# Minibinder interface on an SbsA Ig-like domain

The binder covers a face of an SbsA Ig-like domain-containing protein from Cohnella, where strands bearing leucine side chains are bordered by loops and short helices with several arginines. It is a 94-residue minibinder that meets this surface with two helices and the loops beside them.

Target sequence: MGGWTDWIKETHPQPNATDVPEDTLVSITFHEDINRNTLNARNILVLDGNQRGRLISERFLFRYDSESKTLFIYLKEEEERLGPNNTIEIIVTGRIANFHDKRMEIPFHLRFTTR

Starting design: DEVYISKGKPFGPPLSDDEYKEKVDQFLPAQIIFFPGASIEEKISLIKDLLESIAGDYEISESTLQKLYKRISEGFKKFGINVSVSKVRSVINQ

Predicted structure:
Amino acid sequence: MGGWTDWIKETHPQPNATDVPEDTLVSITFHEDINRNTLNARNILVLDGNQRGRLISERFLFRYDSESKTLFIYLKEEEERLGPNNTIEIIVTGRIANFHDKRMEIPFHLRFTTR
Amino acid sequence: DEVYISKGKPFGPPLSDDEYKEKVDQFLPAQIIFFPGASIEEKISLIKDLLESIAGDYEISESTLQKLYKRISEGFKKFGINVSVSKVRSVINQ
Repeated sequence: MGGWTDWIKETHPQPNATDVPEDTLVSITFHEDINRNTLNARNILVLDGNQRGRLISERFLFRYDSESKTLFIYLKEEEERLGPNNTIEIIVTGRIANFHDKRMEIPFHLRFTTR
Repeated sequence: DEVYISKGKPFGPPLSDDEYKEKVDQFLPAQIIFFPGASIEEKISLIKDLLESIAGDYEISESTLQKLYKRISEGFKKFGINVSVSKVRSVINQ
């Protein structure tokens, strides 16, 4: 059982990025194919710094492309924005799984700050 | 009714005790480390919101809640913050 580094290949924004556009499309690319049934609001926690860490996962859509092994996370409403000078934290919980019933186990935290 | 990715029921069966504990374990440190502005009571209230969100339409059993009150109290203690189990229960049941 490796940590999240065995699972997460890259992200955009990069971890700890600053000056990120408020309408950024978040992407998380995995090293292997993920069971899309595990890529949902129970397992992907999005926290809003402007609301002092309030969970806002239900405002997002999660789209997974198995060819690129990439999860895309974006606001449901096209006109919505993340807010200026806002620290967003996305927790990819350890309950995400591949198709061999292996879970990531150790969570990955992607944090960035909007301009 | 708020718009959710999973309207009504969450994805799949009710969460196990371990699943709830894992979400608390991952959510609570983020609240303390990266979002320090909320009071302890507000942080507990945000955990309540998390639990309700991931439970969806399912009820969280009393036996599971008792374990979660303890887990939350232990989570704060790891950061040097003493919050009794009874305080956690009190805030969640408000």

All structures and binding effects here are model predictions, and experiments might show otherwise. Each round makes one or more replacements in the working design, the best-ranked binder up to that point, and is compared with it. Replacements always refer to the binder.

## The loops and the contacts at target Arg42

Round 1 makes P10L/F35K. Binder Pro10 grazes target Arg42, while Phe35, in the loop after helix 1, lies against target Leu47, Gly49, Arg52, Gly53, Thr87 and Glu89. Predicted binding is far weaker, and the model cannot place the binder reliably. Putting a charge where a ring was packed is a plausible cause, though the proline change may contribute.

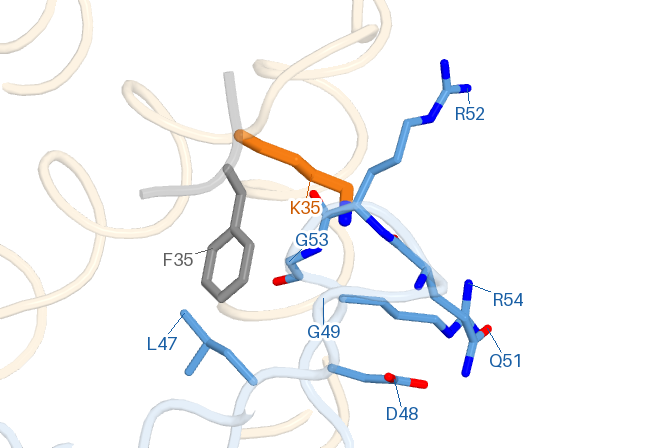
F35K overlaid on the earlier pose near target Leu47, Arg52 and Gly53, with the old side chain in gray, the new one in orange and target residues in blue. Each close-up shows one of several predicted models, with close polar atoms joined by dashes; the text counts only contacts that most of the models share.

Round 2 pairs another replacement of Pro10 with one in helix 2, P10Y/I54D. Binder Ile54 rests on target Arg42 and hydrogen-bonds to it through the backbone. The variant ranks far lower, with no dependable pose. Aspartate could in principle pair with arginine, but it gives up nonpolar packing and suits a helix poorly; the tyrosine's share is unknown.

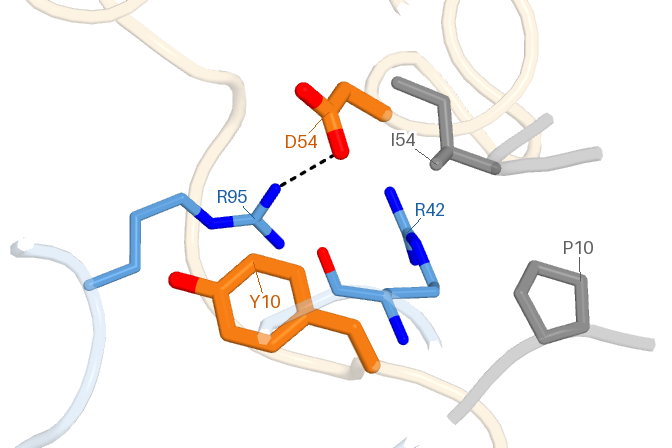
P10Y and I54D with target Arg42 and Arg95.

## Helix 1 and its surroundings

Round 3 tries K23E in helix 1. Binder Lys23 hydrogen-bonds to target Asn43, touches Thr93 and sits close to the like charge of Arg95. By the model, the variant is much less likely to bind, and its placement is uncertain. Reversing the charge looks attractive beside an arginine, but a carboxylate may be costly to strip of water here.

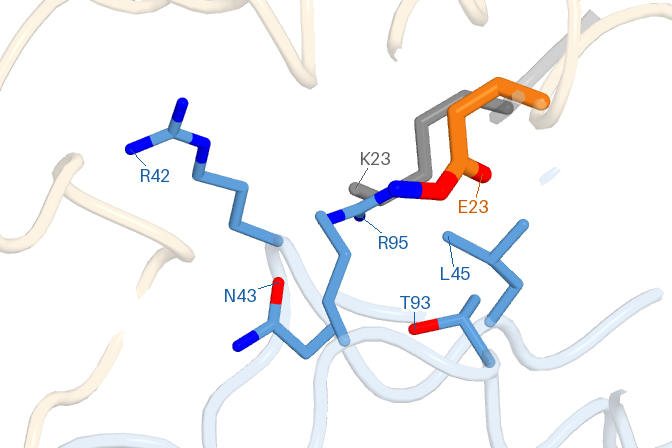
K23E among target Asn43, Leu45, Thr93 and Arg95.

In round 4, E22S replaces the neighboring glutamate, which forms a salt bridge with target Arg95. The result is inferior by the score. Serine hardly reaches Arg95, and the lost ion pair probably outweighs new backbone hydrogen bonds from the binder's N-terminal segment to target Phe62 and Tyr64.

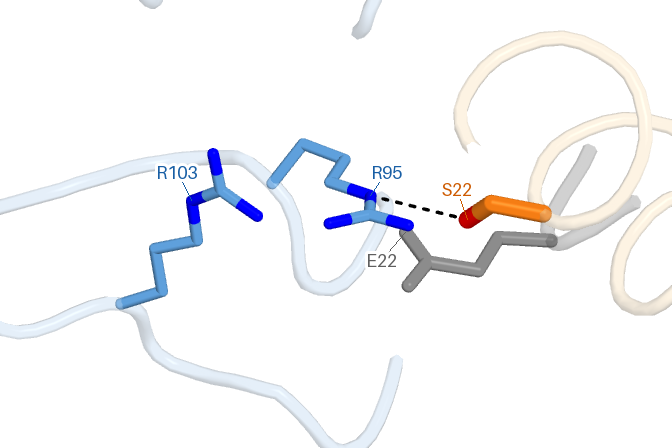
E22S beside target Arg95 and Arg103.

Round 5, F27W/F35W, enlarges two binder rings that both touch target Leu47, one from helix 1 and one from the following loop. It ranks far lower and yields no trustworthy pose. One or both sites may lack room for tryptophan.

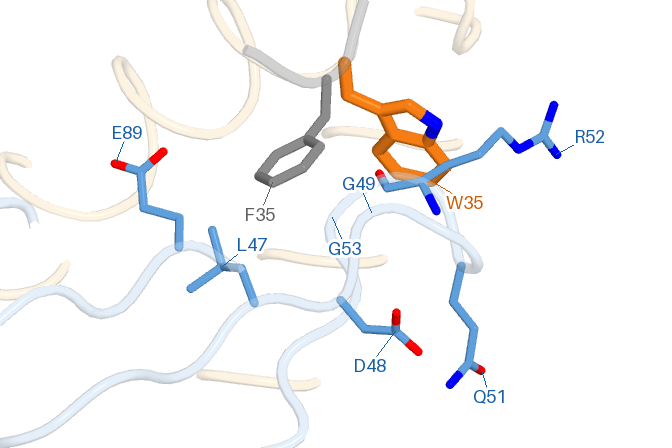
F35W overlaid on the earlier pose, with target Leu47, Arg52, Gly53 and Glu89.

Round 6 returns with K23L to the lysine beside target Asn43, Thr93 and Arg95. Predicted binding is stronger, and this becomes the working design. Binder Leu23 packs against target Thr93 and Arg95. Binder Glu22 gains a salt bridge to target Arg103, though it also nears the like charge of Glu105, and binder Gln26 bonds to the backbone of target Gly94. Since leucine outranks both lysine and glutamate, the site seems to prefer a nonpolar side chain to either charge.

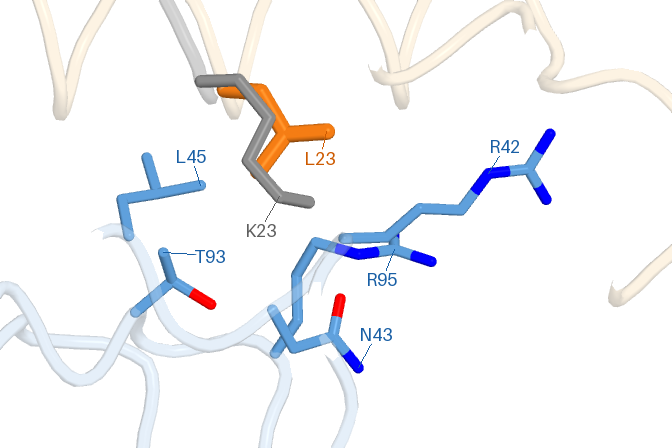
K23L among target Asn43, Leu45, Thr93 and Arg95.

Round 7 makes D1H/E19M. Binder Asp1 lies near target Asp65, and binder Glu19, in helix 1, forms a salt bridge with target Arg95. The variant ranks lower. His1 touches target Glu67, while Met19 still leans on target Arg95 but cannot pair with its charge. That loss is a likely reason, although the two replacements are not tested apart.

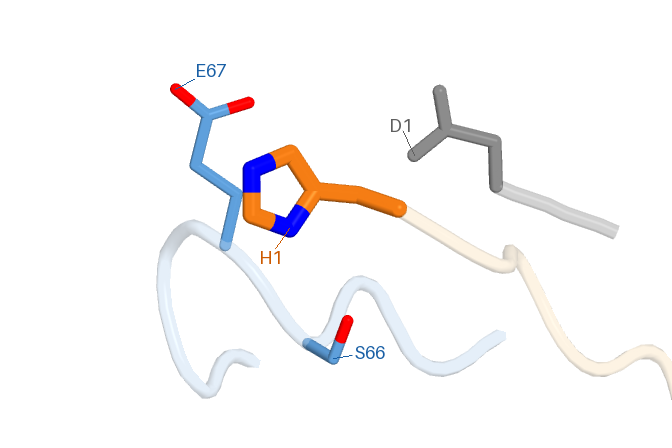
D1H near target Ser66 and Glu67, with the old binder overlaid on the new pose.

## The central strands and their rim

Round 8 makes L50I in helix 2, where binder Leu50 rests on target Leu45. Predicted binding is much weaker. Ile50 contacts target Leu55 instead. The side chains are equal in size, so shape probably matters: branching nearer the backbone appears to direct the bulk away from target Leu45.

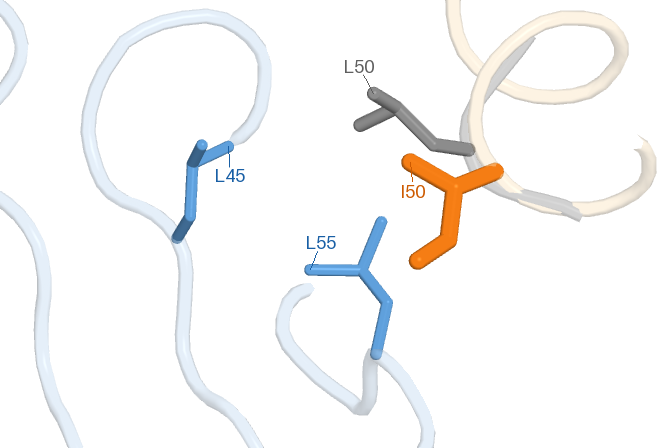
L50I with target Leu45 and Leu55.

Round 9, Q26E/Q31E, turns two helix 1 amides into acids. Binder Gln26 touches target Thr93 and Pro107 and bonds to the Gly94 backbone; binder Gln31 bonds to the backbone of target Gly53. The model finds this variant less likely to bind. Glu26 keeps its contacts and adds a salt bridge to target Arg95, but Glu31 loses its hydrogen bond. A charged carboxylate cannot donate to a backbone carbonyl, which may explain the net loss.

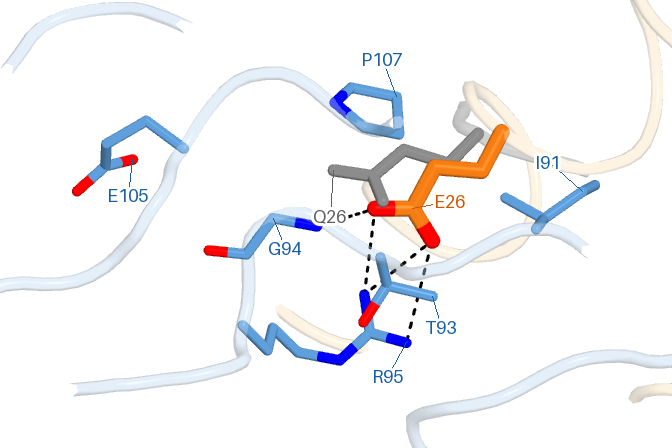
Q26E with target Thr93, Gly94, Arg95 and Pro107.

In round 10, F27G removes the ring that covers target Leu45 and Leu47. The design is far inferior by the score, and no reliable pose emerges. Glycine probably leaves the leucines uncovered and may also loosen helix 1.

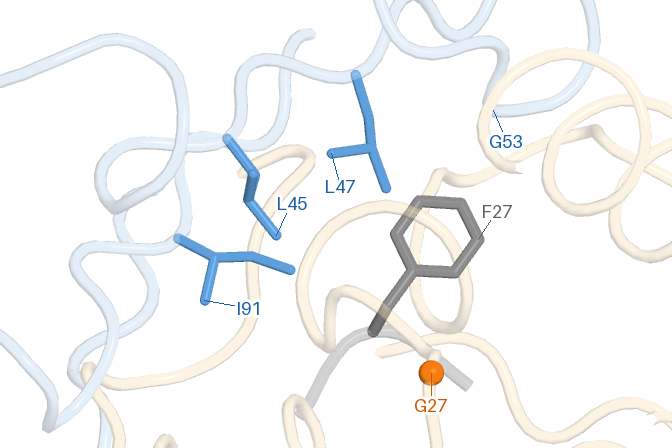
F27G overlaid on the earlier pose, with target Leu45, Leu47, Gly53 and Ile91.

Round 11 makes F11E/F35Y. Binder Phe11, in a loop, only brushes target Arg42, while binder Phe35 sits among target Leu47, Gly49, Arg52, Gly53 and Glu89. Predicted binding is weaker. The Glu11 backbone bonds to target Arg42, and Tyr35 keeps most of the ring's packing and hydrogen-bonds to target Glu89. Binder Phe27, however, loses touch with target Leu45, so accommodating the hydroxyl may disturb nearby packing.

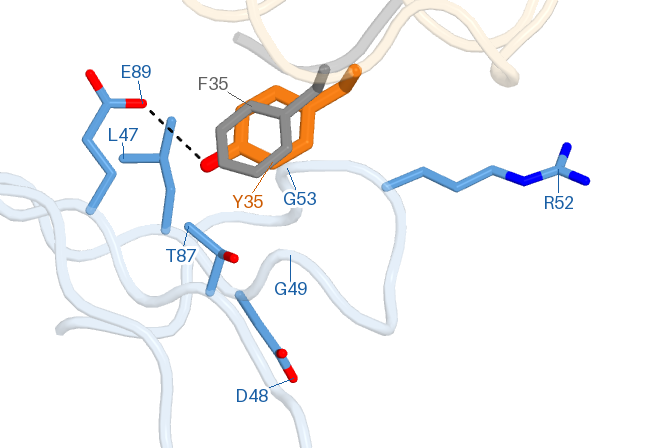
F35Y with target Leu47, Arg52, Gly53 and Glu89.

Round 12 tries V3M/F27L. Binder Val3, near the N-terminus, touches target Leu61, and binder Phe27 spans target Leu45 and Leu47. The pair ranks far lower. Met3 lies against target Arg36, and Leu27 retains only target Leu47. As with glycine, a smaller residue at position 27 seems unable to cover both leucines, though Met3 may share the blame.

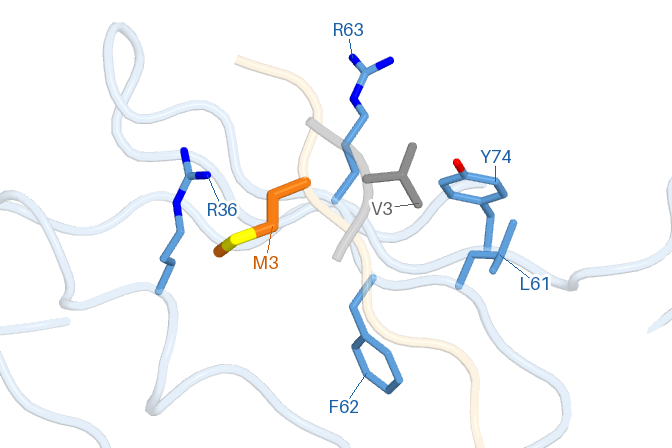
V3M with target Arg36, Leu61 and Arg63.

Round 13 makes F35I alone, at the ring lying between target Leu47 and the loop around Arg52. By the model, binding becomes much less likely. Ile35 keeps only the contact with target Arg52, and binder Phe34 takes up some of the vacated surface. A short, branched side chain apparently cannot stand in for the broad, flat ring.

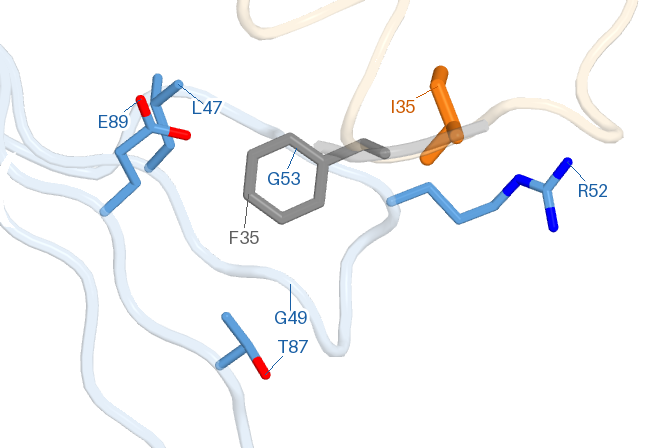
F35I with target Leu47, Gly49, Arg52 and Gly53.

## The flanking loops and helix edges

Round 14, G12D/L15W, alters the loop before helix 1, where binder Gly12 skims target Arg42 and binder Leu15 packs against it. Predicted binding is far weaker. The binder shifts: Asp12 forms a salt bridge with target Arg95, Trp15 lies on target Thr93 and Arg95, and the backbone of binder Pro13 trades target Arg42 for Arg95. The new contacts seem a poor exchange for the loop's hold on target Arg42.

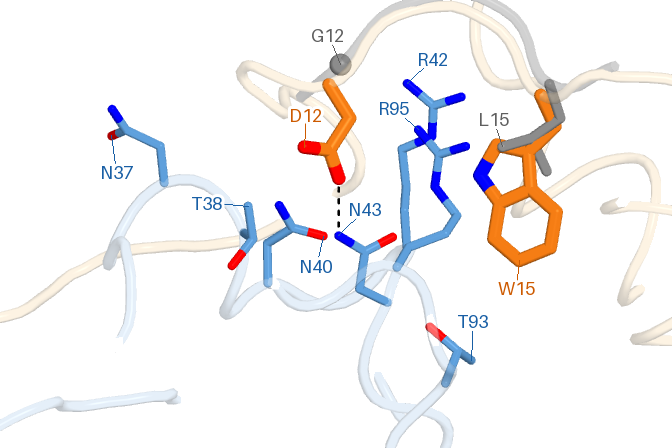
G12D and L15W near target Arg42, Thr93 and Arg95, with the old binder overlaid on the new pose.

Round 15 makes G37D/S53Y. Binder Gly37, in the loop between the helices, has only glancing contact with target Arg52, as does binder Ser53, in helix 2, with target Leu55. The variant is superior by the score, and both replacements are carried forward. Asp37 packs against target Arg52. Tyr53 lies across target Ala41, Leu55, Ser57 and Glu58 and hydrogen-bonds to the Ala41 backbone. Filling this little-used edge plausibly helps, but neither replacement is tested alone.

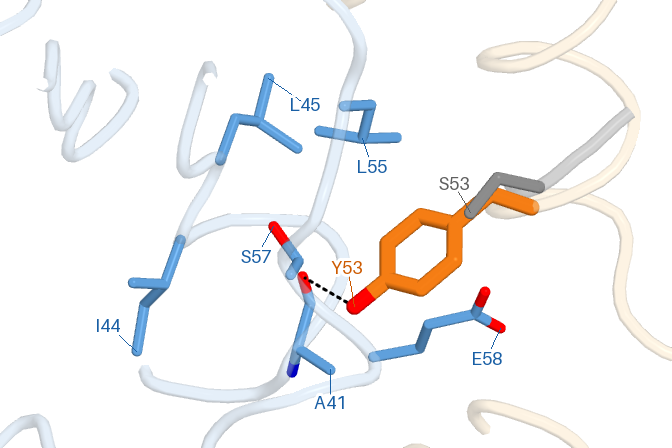
S53Y with target Ala41, Leu55, Ser57 and Glu58.

Round 16, F35Y/Y53R, changes the ring on target Leu47 and the new tyrosine on target Ala41 and Leu55. It ranks far below the working design. Tyr35 again bonds to target Glu89 but loses Gly49. Arg53 touches target Leu55 and pairs with Glu58, giving up Ala41 and Ser57. The added polar contacts probably fail to repay the lost packing and backbone bond.

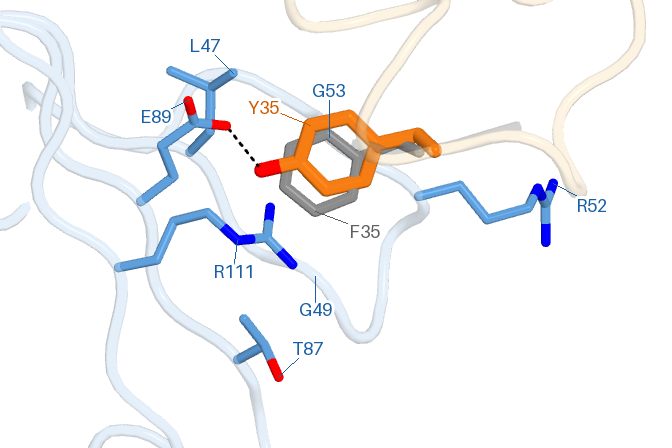
F35Y with target Leu47, Gly49, Arg52 and Glu89.

Round 17 makes K21A, at a helix 1 position with no lasting target contact. Predicted binding is about the same, and the working design keeps Lys21. Alanine also makes no steady contact, which fits a position outside the interface.

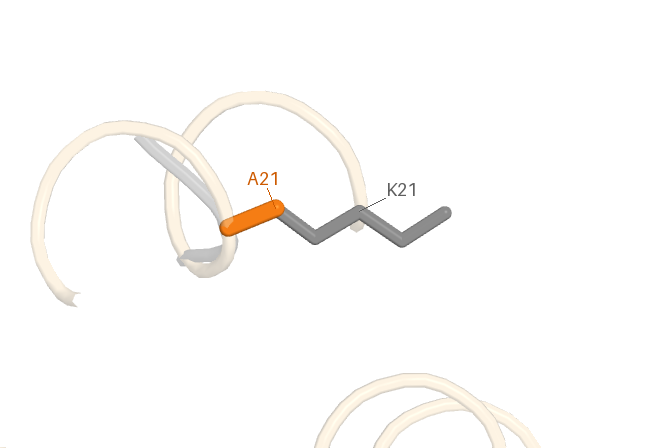
K21A, with no target residue near enough to draw.

Round 18 tries Y4M/E22Y. Binder Tyr4 touches target Asn40, while binder Glu22 leans on target Arg95 and pairs with Arg103. The model rates the variant much less likely to bind. Met4 sits on target Leu61 and Arg63. Tyr22 contacts target Gly94 and Arg95 and bonds to the Gly94 backbone, while binder Gln26 and Pro13 lose their hydrogen bonds to the target. As with E22S, removing the acid may be part of the cost.

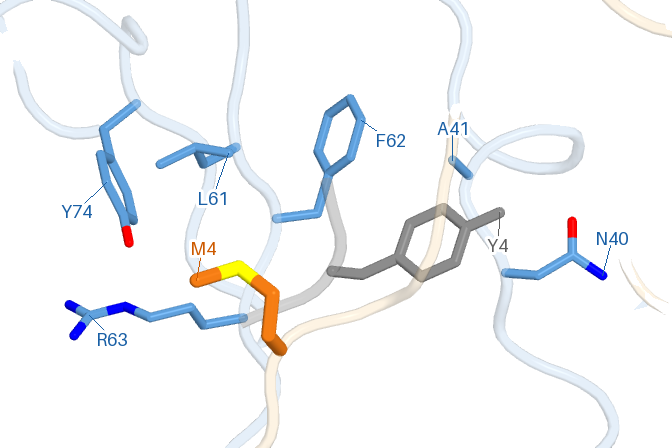
Y4M with target Asn40, Leu61 and Arg63.

Round 19 makes F11E/E42Y. Binder Phe11 lightly touches target Arg42, and binder Glu42, in helix 2, forms a salt bridge with target Arg52. Predicted binding is stronger, and both replacements are kept. The Glu11 backbone bonds to target Arg42, while binder Tyr42 packs against target Arg52 and bonds to the Gln51 backbone. Binder Asp49 regains a salt bridge with target Arg54, and binder Asp37 leaves target Arg52. F11E also appears in the lower-ranked round 11, so its own contribution remains unclear.

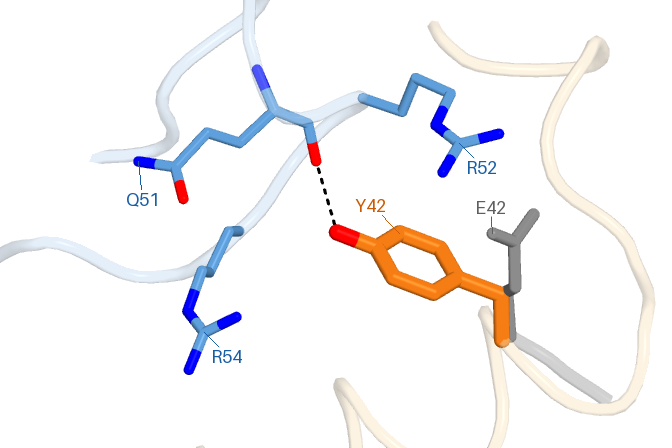
E42Y with target Gln51, Arg52 and Arg54.

## The whole interface

The round 19 design is the best of the series. It carries F11E/K23L/G37D/E42Y/S53Y, ranks far above the start and has a confidently predicted interface.

Final design: DEVYISKGKPEGPPLSDDEYKELVDQFLPAQIIFFPDASIEYKISLIKDLLEYIAGDYEISESTLQKLYKRISEGFKKFGINVSVSKVRSVINQ

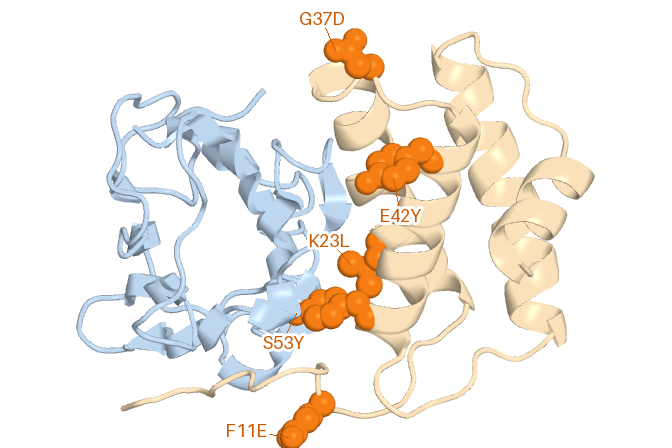
The final complex, with the target in pale blue, the binder in pale orange and side chains that differ from the start as orange spheres.

The predictions favor a closely fitted nonpolar center on the binder: phenylalanine at 27 over target Leu45 and Leu47, phenylalanine at 35 between target Leu47 and Arg52, leucine at 50 on target Leu45, and leucine at 23 against target Thr93 and Arg95.

Around that center, they favor binder acids at 19 and 22 facing target Arg95 and Arg103, glutamines at 26 and 31 bonding to the target backbone, and a loop that stays on target Arg42. Tyrosines at binder positions 42 and 53 combine packing with hydrogen bonds to the target backbone. Most of these rim preferences come from paired replacements and are less certain.

The predictions argue against shrinking or reshaping the central side chains, placing a charge at binder position 23 and, more tentatively, enlarging the central rings. A new salt bridge is no assurance of stronger predicted binding on this arginine-rich surface, especially when it comes at the expense of packing or a hydrogen bond to the backbone.